# Designing a nanobody against acyl carrier protein

The target is acyl carrier protein from Bacillota.

Target sequence: MQEFFEIVRKILAEQLSRDESEITMESTFEELEADSIDIVEMIMALEDIYNLEFPEDDLEDYSNLGDLVKALYEYLQQVQK

Starting nanobody, numbered sequentially along the chain: EVQLVESGGGLVKPGGSLRLSCAASGFKFRISLMAWFRQAPGKEREFVSAIDFRGDTNYADSVKGRFTISRDNAKNSLYLQMNSLRAEDTAVYYCAAARSYRLPDIGPDDIKYWGQGTLVTVSS

Predicted starting complex, target first:
């Protein structure tokens, strides 16, 4: 989980042109000024890193970063086992 | 409620042109991979064209160079300009929204939402 979140943090910081320290598991996408396009691009970047497609619908509808990270991580654990 | 409503179908002669429209509502059109599929009588529904949220496009070989997909995100609308129409293009055309954000390898099983279809008939 922590290693996965560090990857997510780096991607999102680069996409939003923010310092990584501004991004936590408690962050909301509203606070980060991230829109649905930013969320989709982050998801696609993660898909490229792990060479998979996340199957869950409406991933771009999460308001809280931590909730999205947990959902993605749960899927990664299923596929890697 | 998700709605995809196609319009612009009709009867046209070979060599003619037709423009299909799809009005979308009830989902985030701006980020969606949108596509056109078609189904001729007695055949399976087949891929025609897709356009992703970046504006990148893909076409079936049978329509490449004749059909142009486009989108207007301000109007939540998808379009298909069909030129040089042939009898083989006769089908019900479906507006579709995919589960994936990615262009390659999109088939009917990858579609989350379907429109009701609009009939295009190409006949002398």
């Amino acid at each position: 989980m922590q290693e996965f979140f560090e990857i997510v943090r780096k991607i999102l910081a680069e996409q939003l042109s923010r310092d990584e320290s501004e991004i936590t598991m408690e962050s909301t996408f509203e606070e980060l000024e991230a829109d649905s396009i930013d969320i989709v691009e982050m998801i696609m970047a993660l898909e490229d890193i792990y060479n998979l497609e996340f199957p869950e619908d409406d991933l771009e509808d999460y308001s809280n970063l931590g909730d999205l990270v947990k959902a993605l991580y749960e899927y990664l654990q299923q596929v890697q086992k | 409620e998700v709605q995809l409503v196609e319009s612009g179908g009709g009867l046209v002669k070979p060599g003619g042109s037709l423009r299909l429209s799809c009005a979308a509502s009830g989902f985030k059109f701006r980020i969606s991979l949108m596509a056109w599929f078609r189904q001729a009588p007695g055949k399976e529904r087949e891929f025609v064209s897709a356009i992703d949220f970046r504006g990148d496009t893909n076409y079936a070989d049978s329509v490449k160079g004749r059909f142009t997909i486009s989108r207007d995100n301000a109007k939540n609308s998808l379009y298909l300009q069909m030129n040089s129409l042939r009898a083989e293009d006769t089908a019900v055309y479906y507006c579709a929204a995919a589960r994936s954000y990615r262009l390659p390898d999109i088939g009917p099983d990858d579609i989350k939402y379907w429109g009701q279809g609009t009939l295009v008939t190409v006949s002398s």

All structures and binding outcomes here are computed predictions, with no experiment behind them.

## Trial 1: S100T/P104R

Benchmarked against the starting design, the S100T/P104R variant ranks higher for predicted binding. Both swaps lie in the binder's CDR3 loop, where Ser100 only grazes target Glu53 and Pro104 makes no lasting contact. Now Thr100 hydrogen-bonds to Glu53 and Arg104 forms a salt bridge with it. Offering this carboxylate a donor and a positive charge plausibly explains the gain, though neither swap can take the credit alone. The variant becomes the incumbent, the design on which further swaps are made.

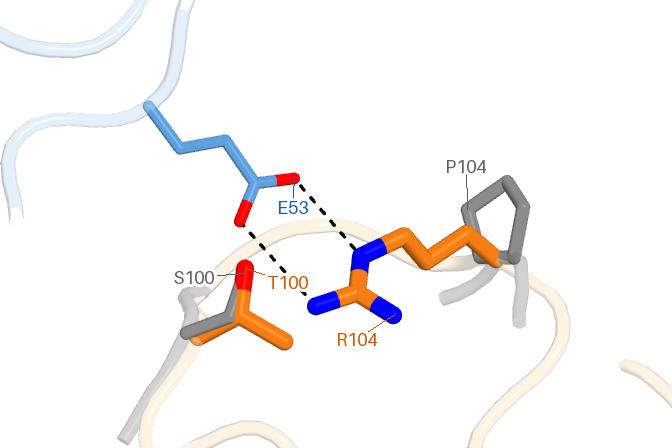
S100T/P104R beside target Glu53, with old side chains in gray, new ones in orange and the target in blue. The close-ups each come from a single predicted structure, whose polar contacts are dashed; the text counts only contacts that most of the models share.

## Trial 2: R30L/R104Y

R30L/R104Y seems to diminish predicted affinity sharply. In the incumbent, CDR1 residue Arg30 pairs with target Asp35 and rests against target Ile37, while binder Arg104 pairs with target Glu53. Neither leucine nor tyrosine can form those salt bridges, and the variant cannot be placed reliably on the target. Lost charge pairing is a reasonable explanation, but the swaps' effects cannot be separated. Both are dropped.

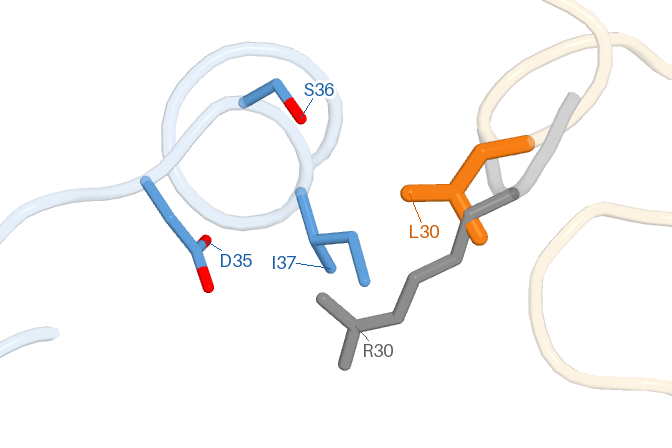
R30L near target Asp35, Ser36 and Ile37.

## Trial 3: R102G

The effect of R102G on predicted binding, judged against the incumbent, is a large reduction. In CDR3, Arg102 forms salt bridges with target Glu47 and Asp48, donates a hydrogen bond to the backbone of target Met44, and lies against Met44 and Glu53. Glycine removes the whole side chain and may also loosen the loop. No dependable pose emerges, which suggests that this arginine is an anchor. It stays.

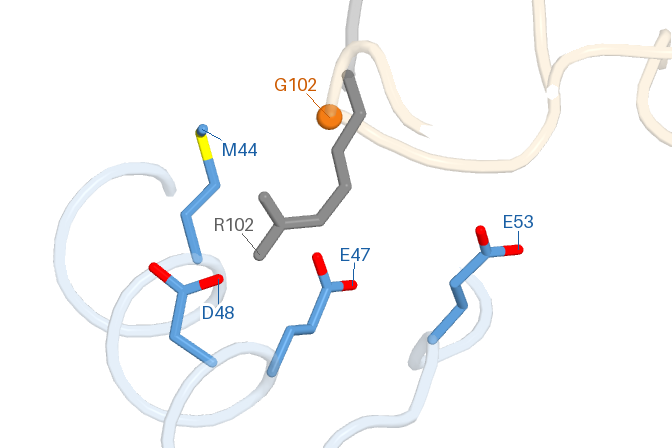
R102G among target Met44, Glu47, Asp48 and Glu53.

## Trial 4: K28I/R30I

Relative to the incumbent, K28I/R30I is predicted to be highly detrimental to binding. In CDR1, Lys28 hydrogen-bonds to target Ser36 and pairs with target Asp61, while Arg30 engages target Asp35 and Ile37. Isoleucine offers hydrophobic surface but no partner for either aspartate. The variant's placement is uncertain, so we can only infer that this loop needs some of its positive charge. The incumbent stands.

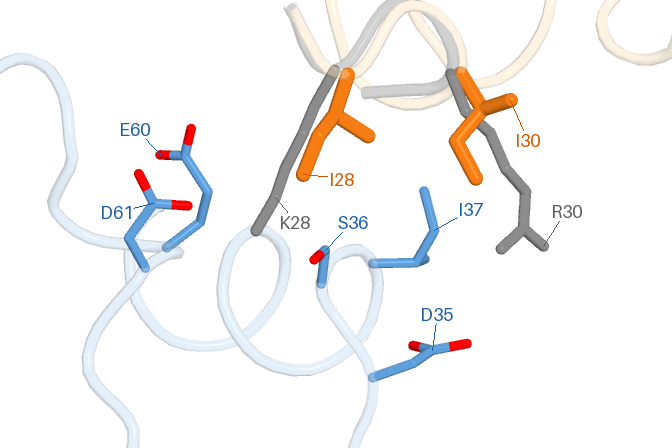
K28I/R30I laid onto the earlier design's pose, near target Asp35, Ser36, Ile37 and Asp61.

## Trial 5: R102Y

Compared with the incumbent, the R102Y variant ranks far lower for predicted binding. Tyrosine keeps bulk and a hydrogen-bond donor at this CDR3 position, yet like glycine it yields no trustworthy pose. Size alone therefore appears insufficient: target Glu47 and Asp48 probably call for arginine's charged guanidinium group. Binder Arg102 is retained.

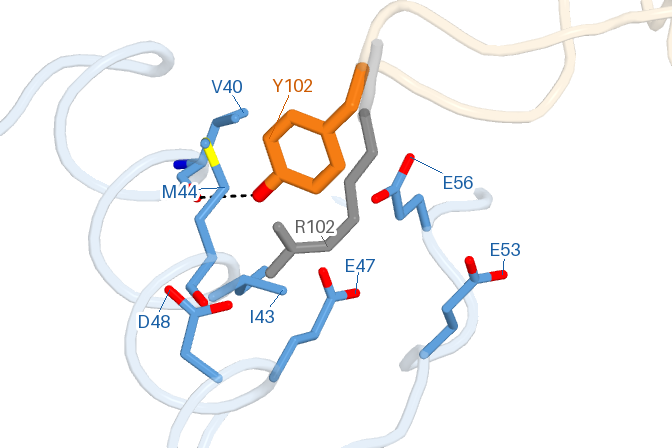
R102Y with target residues including Met44, Glu47, Asp48 and Glu53.

## Trial 6: F53H/D109E

F53H/D109E seems to enhance modelled affinity. In CDR2, Phe53 lies against target Ile37, Val40, Glu41 and Met44. Binder His53 keeps contact with Ile37 and Met44 and gains a hydrogen bond to Glu41. A polar ring plausibly suits this border between hydrophobic and acidic helix surface.

In CDR3, neither Asp109 nor Glu109 touches the target consistently. The contacts thus point toward the histidine, but no variant isolates it. Both swaps are carried forward.

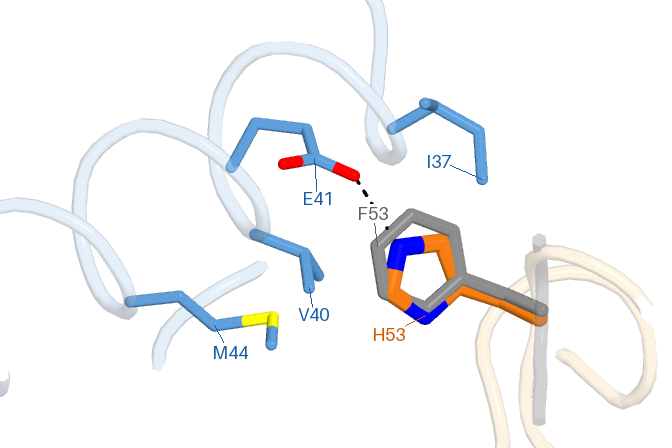
F53H beside target Ile37, Val40, Glu41 and Met44.

## Trial 7: I31T

The predicted effect of I31T on binding, judged against the incumbent, is an improvement. CDR1 residue Ile31 nestles among target Ser36, Ile37, Val40 and Glu60. Threonine, also branched at its beta carbon, preserves that packing and adds a hydrogen bond to Glu60, which probably makes it a better match for this partly polar site.

Other binder residues adjust too. Lys28 trades its hydrogen bond with target Ser36 for one with the Glu60 backbone, His53 meets target Val40, and Tyr101 settles against target Glu60. Thr31 joins the incumbent.

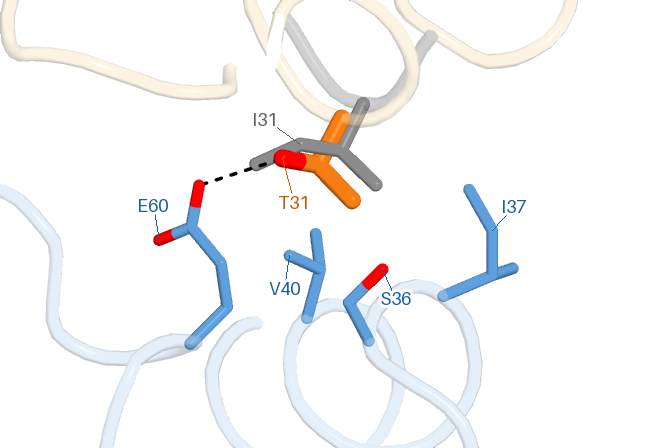
I31T among target Ser36, Ile37, Val40 and Glu60.

## Trial 8: R30K

Relative to the incumbent, R30K is expected to be roughly neutral for binding. Lysine keeps this CDR1 position in contact with target Ile37 but loses the salt bridge to target Asp35, and binder Lys28 loses its hydrogen bond to the target's Glu60 backbone. Those interactions appear dispensable, at least while the positive charge and packing remain. With no clear gain, the incumbent keeps Arg30.

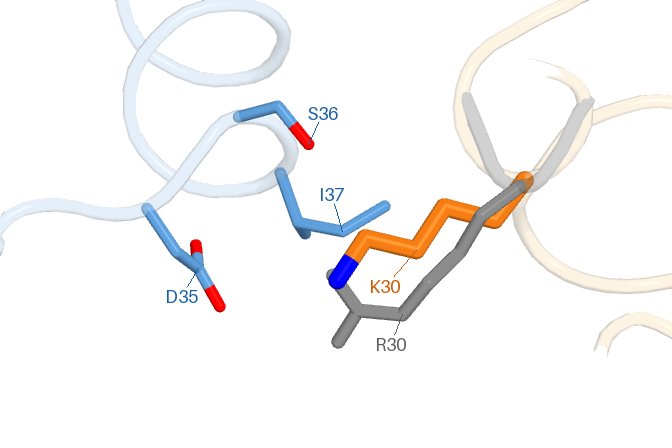
R30K near target Asp35, Ser36 and Ile37.

## Trial 9: T31I/Y101R

Benchmarked against the incumbent, T31I/Y101R ranks far lower for computed binding. Restoring binder Ile31 removes that position's contacts with target Glu60. In CDR3, Tyr101 covers target Val40, Ile43, Met44 and Glu60 and hydrogen-bonds to Glu60. Of these, Arg101 keeps only Met44, turning instead to a salt bridge with target Glu47 and a hydrogen bond to the backbone of target Phe54. Among other losses, binder Arg99 no longer pairs with target Asp57.

Trial 7 suggests that the reversion costs something, and losing the aromatic ring may add to it. A new salt bridge need not repay lost packing. Neither swap is kept.

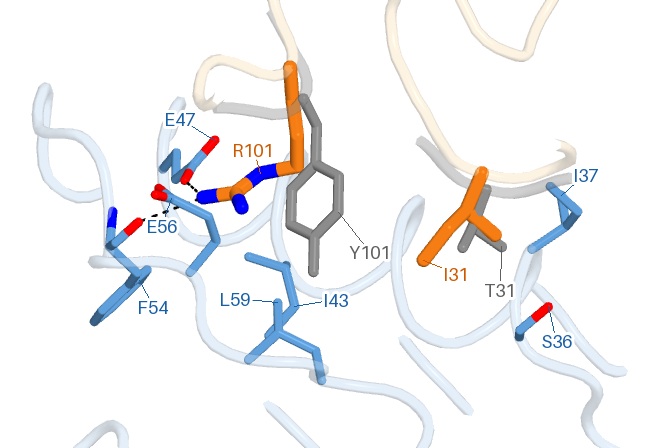
T31I/Y101R with target residues including Ser36, Ile37, Ile43, Glu47 and Phe54.

## Trial 10: R104W

R104W seems to diminish predicted affinity greatly. Binder Arg104 both leans on target Glu53 and forms a salt bridge with it. Tryptophan offers ample surface, but it is rigid and uncharged, and the variant finds no convincing binding arrangement. This acidic target loop probably prefers a long, positively charged partner. The incumbent is unchanged.

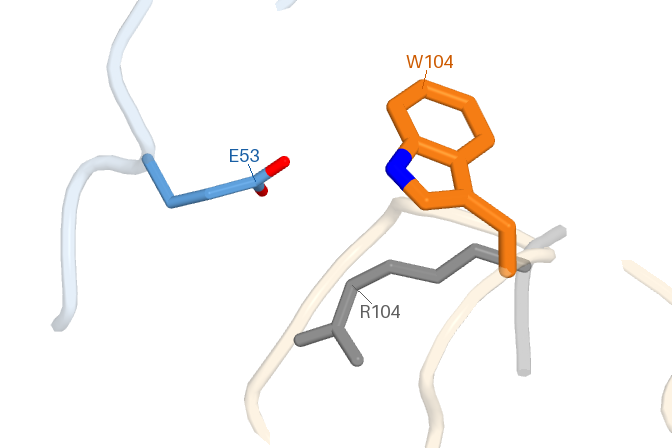
R104W beside target Glu53.

## Trial 11: K28R/R104H

Judged against the incumbent, the effect of K28R/R104H on modelled binding is a large reduction. Binder Lys28 pairs with target Asp61 and hydrogen-bonds to the target's Glu60 backbone, and arginine would keep its charge in a bulkier form. At binder position 104, histidine is short and mostly neutral, a poor substitute opposite target Glu53. That makes R104H the likelier cause, but with paired swaps and an unresolved pose, K28R cannot be cleared. Both are discarded.

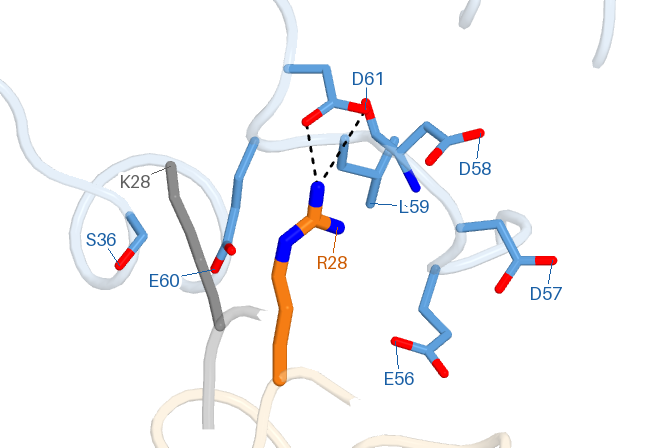
K28R with target residues including Ser36, Glu60 and Asp61.

## Trial 12: Y101L

Y101L is predicted to be strongly detrimental to binding relative to the incumbent. Leucine keeps this CDR3 position hydrophobic, but lacks both the flat ring that spreads over target Val40, Ile43 and Met44 and the hydroxyl that reaches target Glu60. No reliable complex results. Hydrophobicity alone is apparently not enough, and the binder keeps Tyr101.

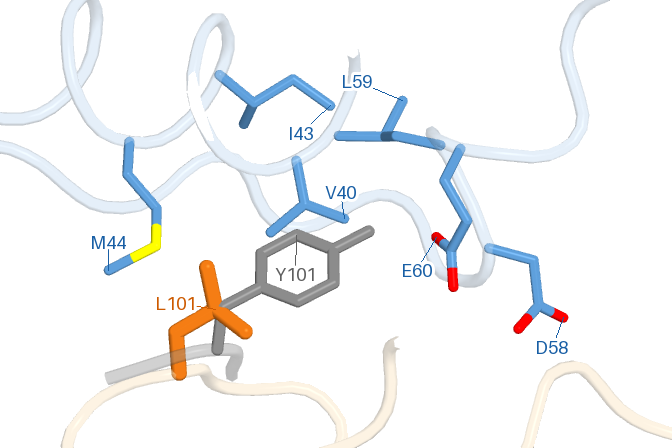
Y101L laid onto the earlier design's pose, near target Val40, Ile43, Met44 and Glu60.

## Trial 13: R102H

Set against the incumbent, the R102H variant ranks far lower for predicted binding. Binder His102 touches target Met44 and Glu47 and hydrogen-bonds to Glu47. Gone, however, are arginine's salt bridges to Glu47 and Asp48, its bond to the Met44 backbone and its contact with target Glu53. Binder Lys28, Tyr101 and Lys112 also lose contacts. A short, mostly neutral donor seems unable to span this acidic site, so Arg102 remains.

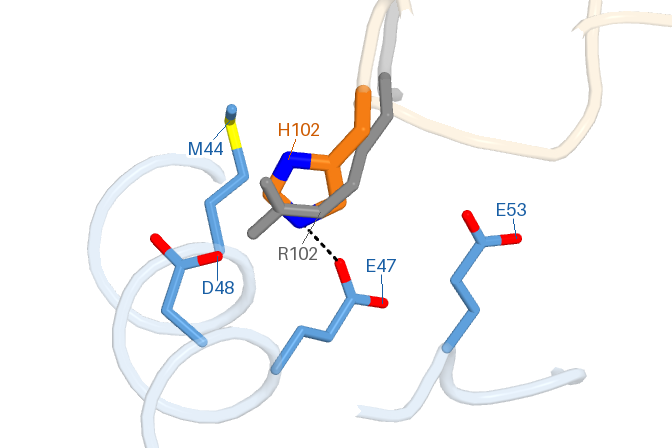
R102H among target Met44, Glu47, Asp48 and Glu53.

## Trial 14: R30K/R99K

R30K/R99K seems to diminish computed affinity. Both swaps preserve charge, yet binder Lys30 loses the salt bridge to target Asp35 and merely brushes Ser36 and Ile37. In CDR3, Lys99 scarcely reaches target Asp57, arginine's former partner. Binder Lys112 also slips off Asp57, and binder Tyr113 loses its hydrogen bond to target Asp58.

Since R30K alone is about neutral, the cost probably comes from R99K or the combination, perhaps through lysine's shorter reach. Both arginines stay.

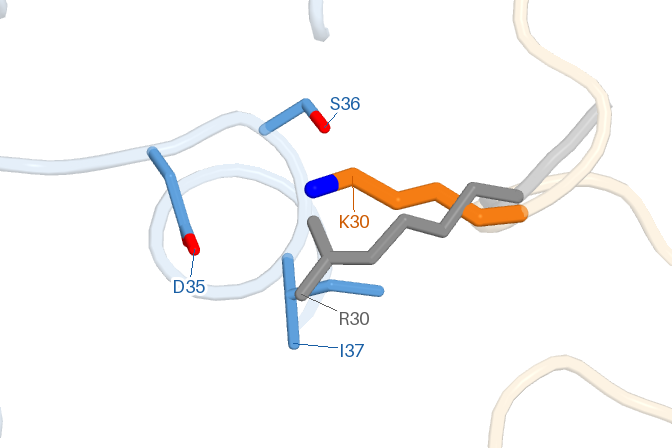
R30K beside target Asp35, Ser36 and Ile37.

## Trial 15: R102N

The effect of R102N on predicted binding is a steep reduction from the incumbent. Asparagine can donate hydrogen bonds, but it has neither the length nor the charge with which binder Arg102 engages target Glu47 and Asp48, and the variant's pose is uncertain. Glycine, tyrosine, histidine and asparagine all fare poorly here, consistent with a need for a long cation. The swap is dropped.

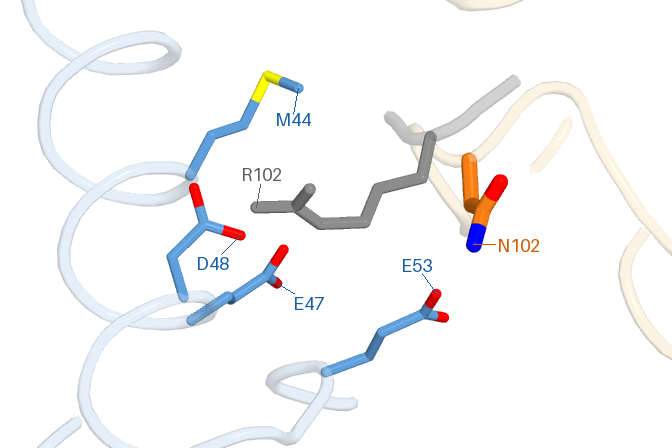
R102N laid onto the earlier design's pose, among target Met44, Glu47, Asp48 and Glu53.

## Trial 16: R54H/Y101F

Relative to the incumbent, R54H/Y101F is expected to be very detrimental to binding. In CDR2, R54H removes the arginine that pairs with target Glu41. In CDR3, Y101F keeps the ring but deletes the hydroxyl that bonds to target Glu60. Either loss could matter, and the variant has no credible pose to inspect, so this trial does not establish that the hydroxyl is essential. The incumbent stands.

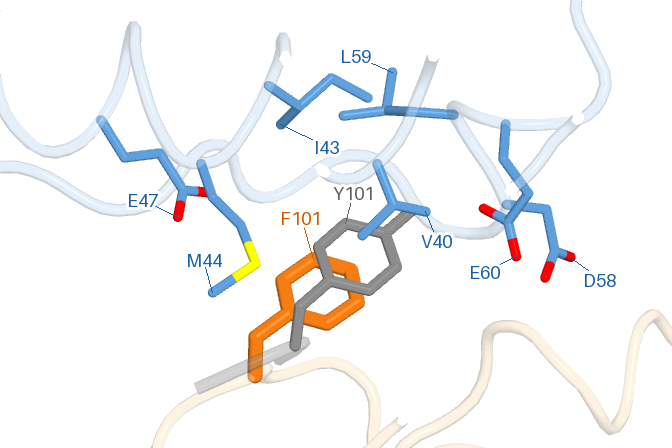
Y101F laid onto the earlier design's pose, near target Val40, Ile43, Met44 and Glu60.

## Trial 17: R104K

Benchmarked against the incumbent, the R104K variant ranks far lower for modelled binding. Although still positive, binder Lys104 loses hold of target Glu53 and finds no stable partner. Binder Arg102 also comes away from Glu53, while binder Lys28 and Tyr101 lose contacts with target Glu60. Charge alone therefore cannot explain this position's preference. Arginine's reach and flat, forked hydrogen-bonding group probably matter too, and it is retained.

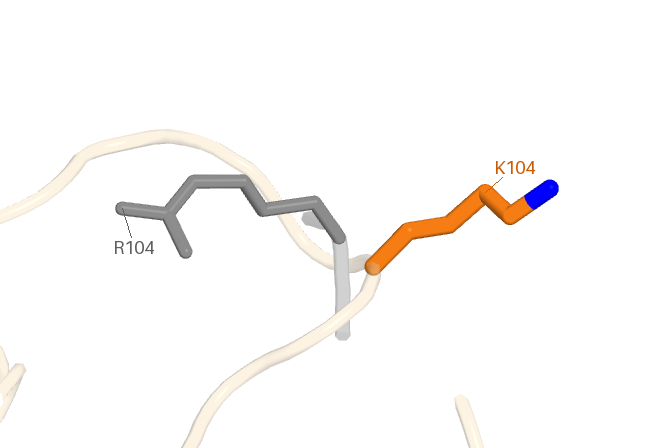
R104K with the old binder laid onto the new pose and no target residue close enough to draw.

## Trial 18: T100Y/K112N

T100Y/K112N seems to diminish predicted affinity severely. In CDR3, Thr100 hydrogen-bonds to target Glu53, while Lys112 lies along target Asp57 and pairs with target Asp58. Tyrosine may be too large to put its hydroxyl where threonine does, and asparagine cannot form a salt bridge. The variant cannot be positioned with confidence, and the blame cannot be divided. Neither swap is kept.

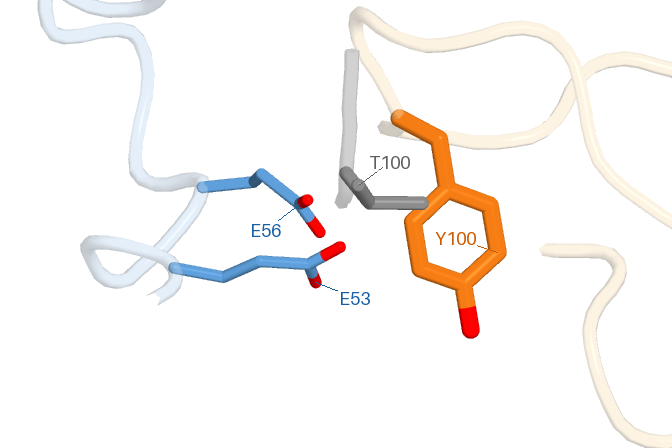
T100Y near target Glu53 and Glu56.

## The final design

The best design is the incumbent from trial 7, carrying I31T/F53H/S100T/P104R/D109E. It ranks far above the starting nanobody for predicted binding, and its interface is modelled with moderate confidence.

Final sequence: EVQLVESGGGLVKPGGSLRLSCAASGFKFRTSLMAWFRQAPGKEREFVSAIDHRGDTNYADSVKGRFTISRDNAKNSLYLQMNSLRAEDTAVYYCAAARTYRLRDIGPEDIKYWGQGTLVTVSS

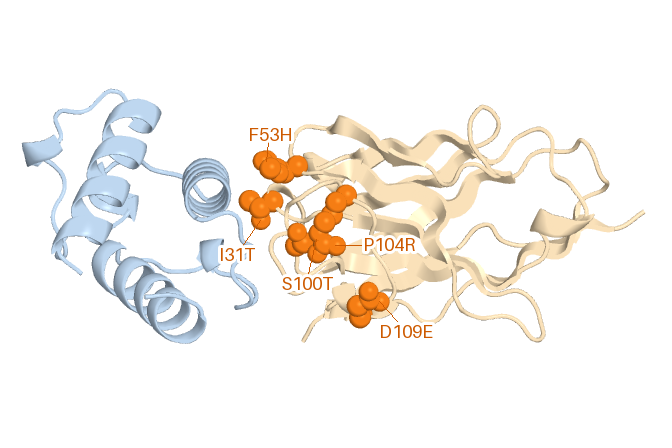
The whole final complex, with the target in pale blue, the binder in pale orange and side chains that differ from the start as orange spheres.

## What this target wants from a binder

The predictions favor a binder that covers the target's hydrophobic helical patch of Ile37, Val40, Ile43 and Met44 while hydrogen-bonding to the acids beside it. Side chains that can do both suit this job: threonine at binder position 31 and tyrosine at 101 for target Glu60, and histidine at binder position 53 for target Glu41.

Around that patch, they favor positive side chains of suitable shape. The clearest cases are binder Arg102, facing target Glu47 and Asp48, and binder Arg104, which joins the small donor Thr100 at target Glu53. Binder Lys28, Arg54, Arg99 and Lys112 pair with target Asp61, Glu41, Asp57 and Asp58 respectively, though evidence for their importance comes only from paired swaps. Binder position 30 accepts lysine as a lone change.

The predictions argue against removing these charges, replacing binder Tyr101 with a purely aliphatic residue such as leucine, and assuming that lysine can always stand in for arginine.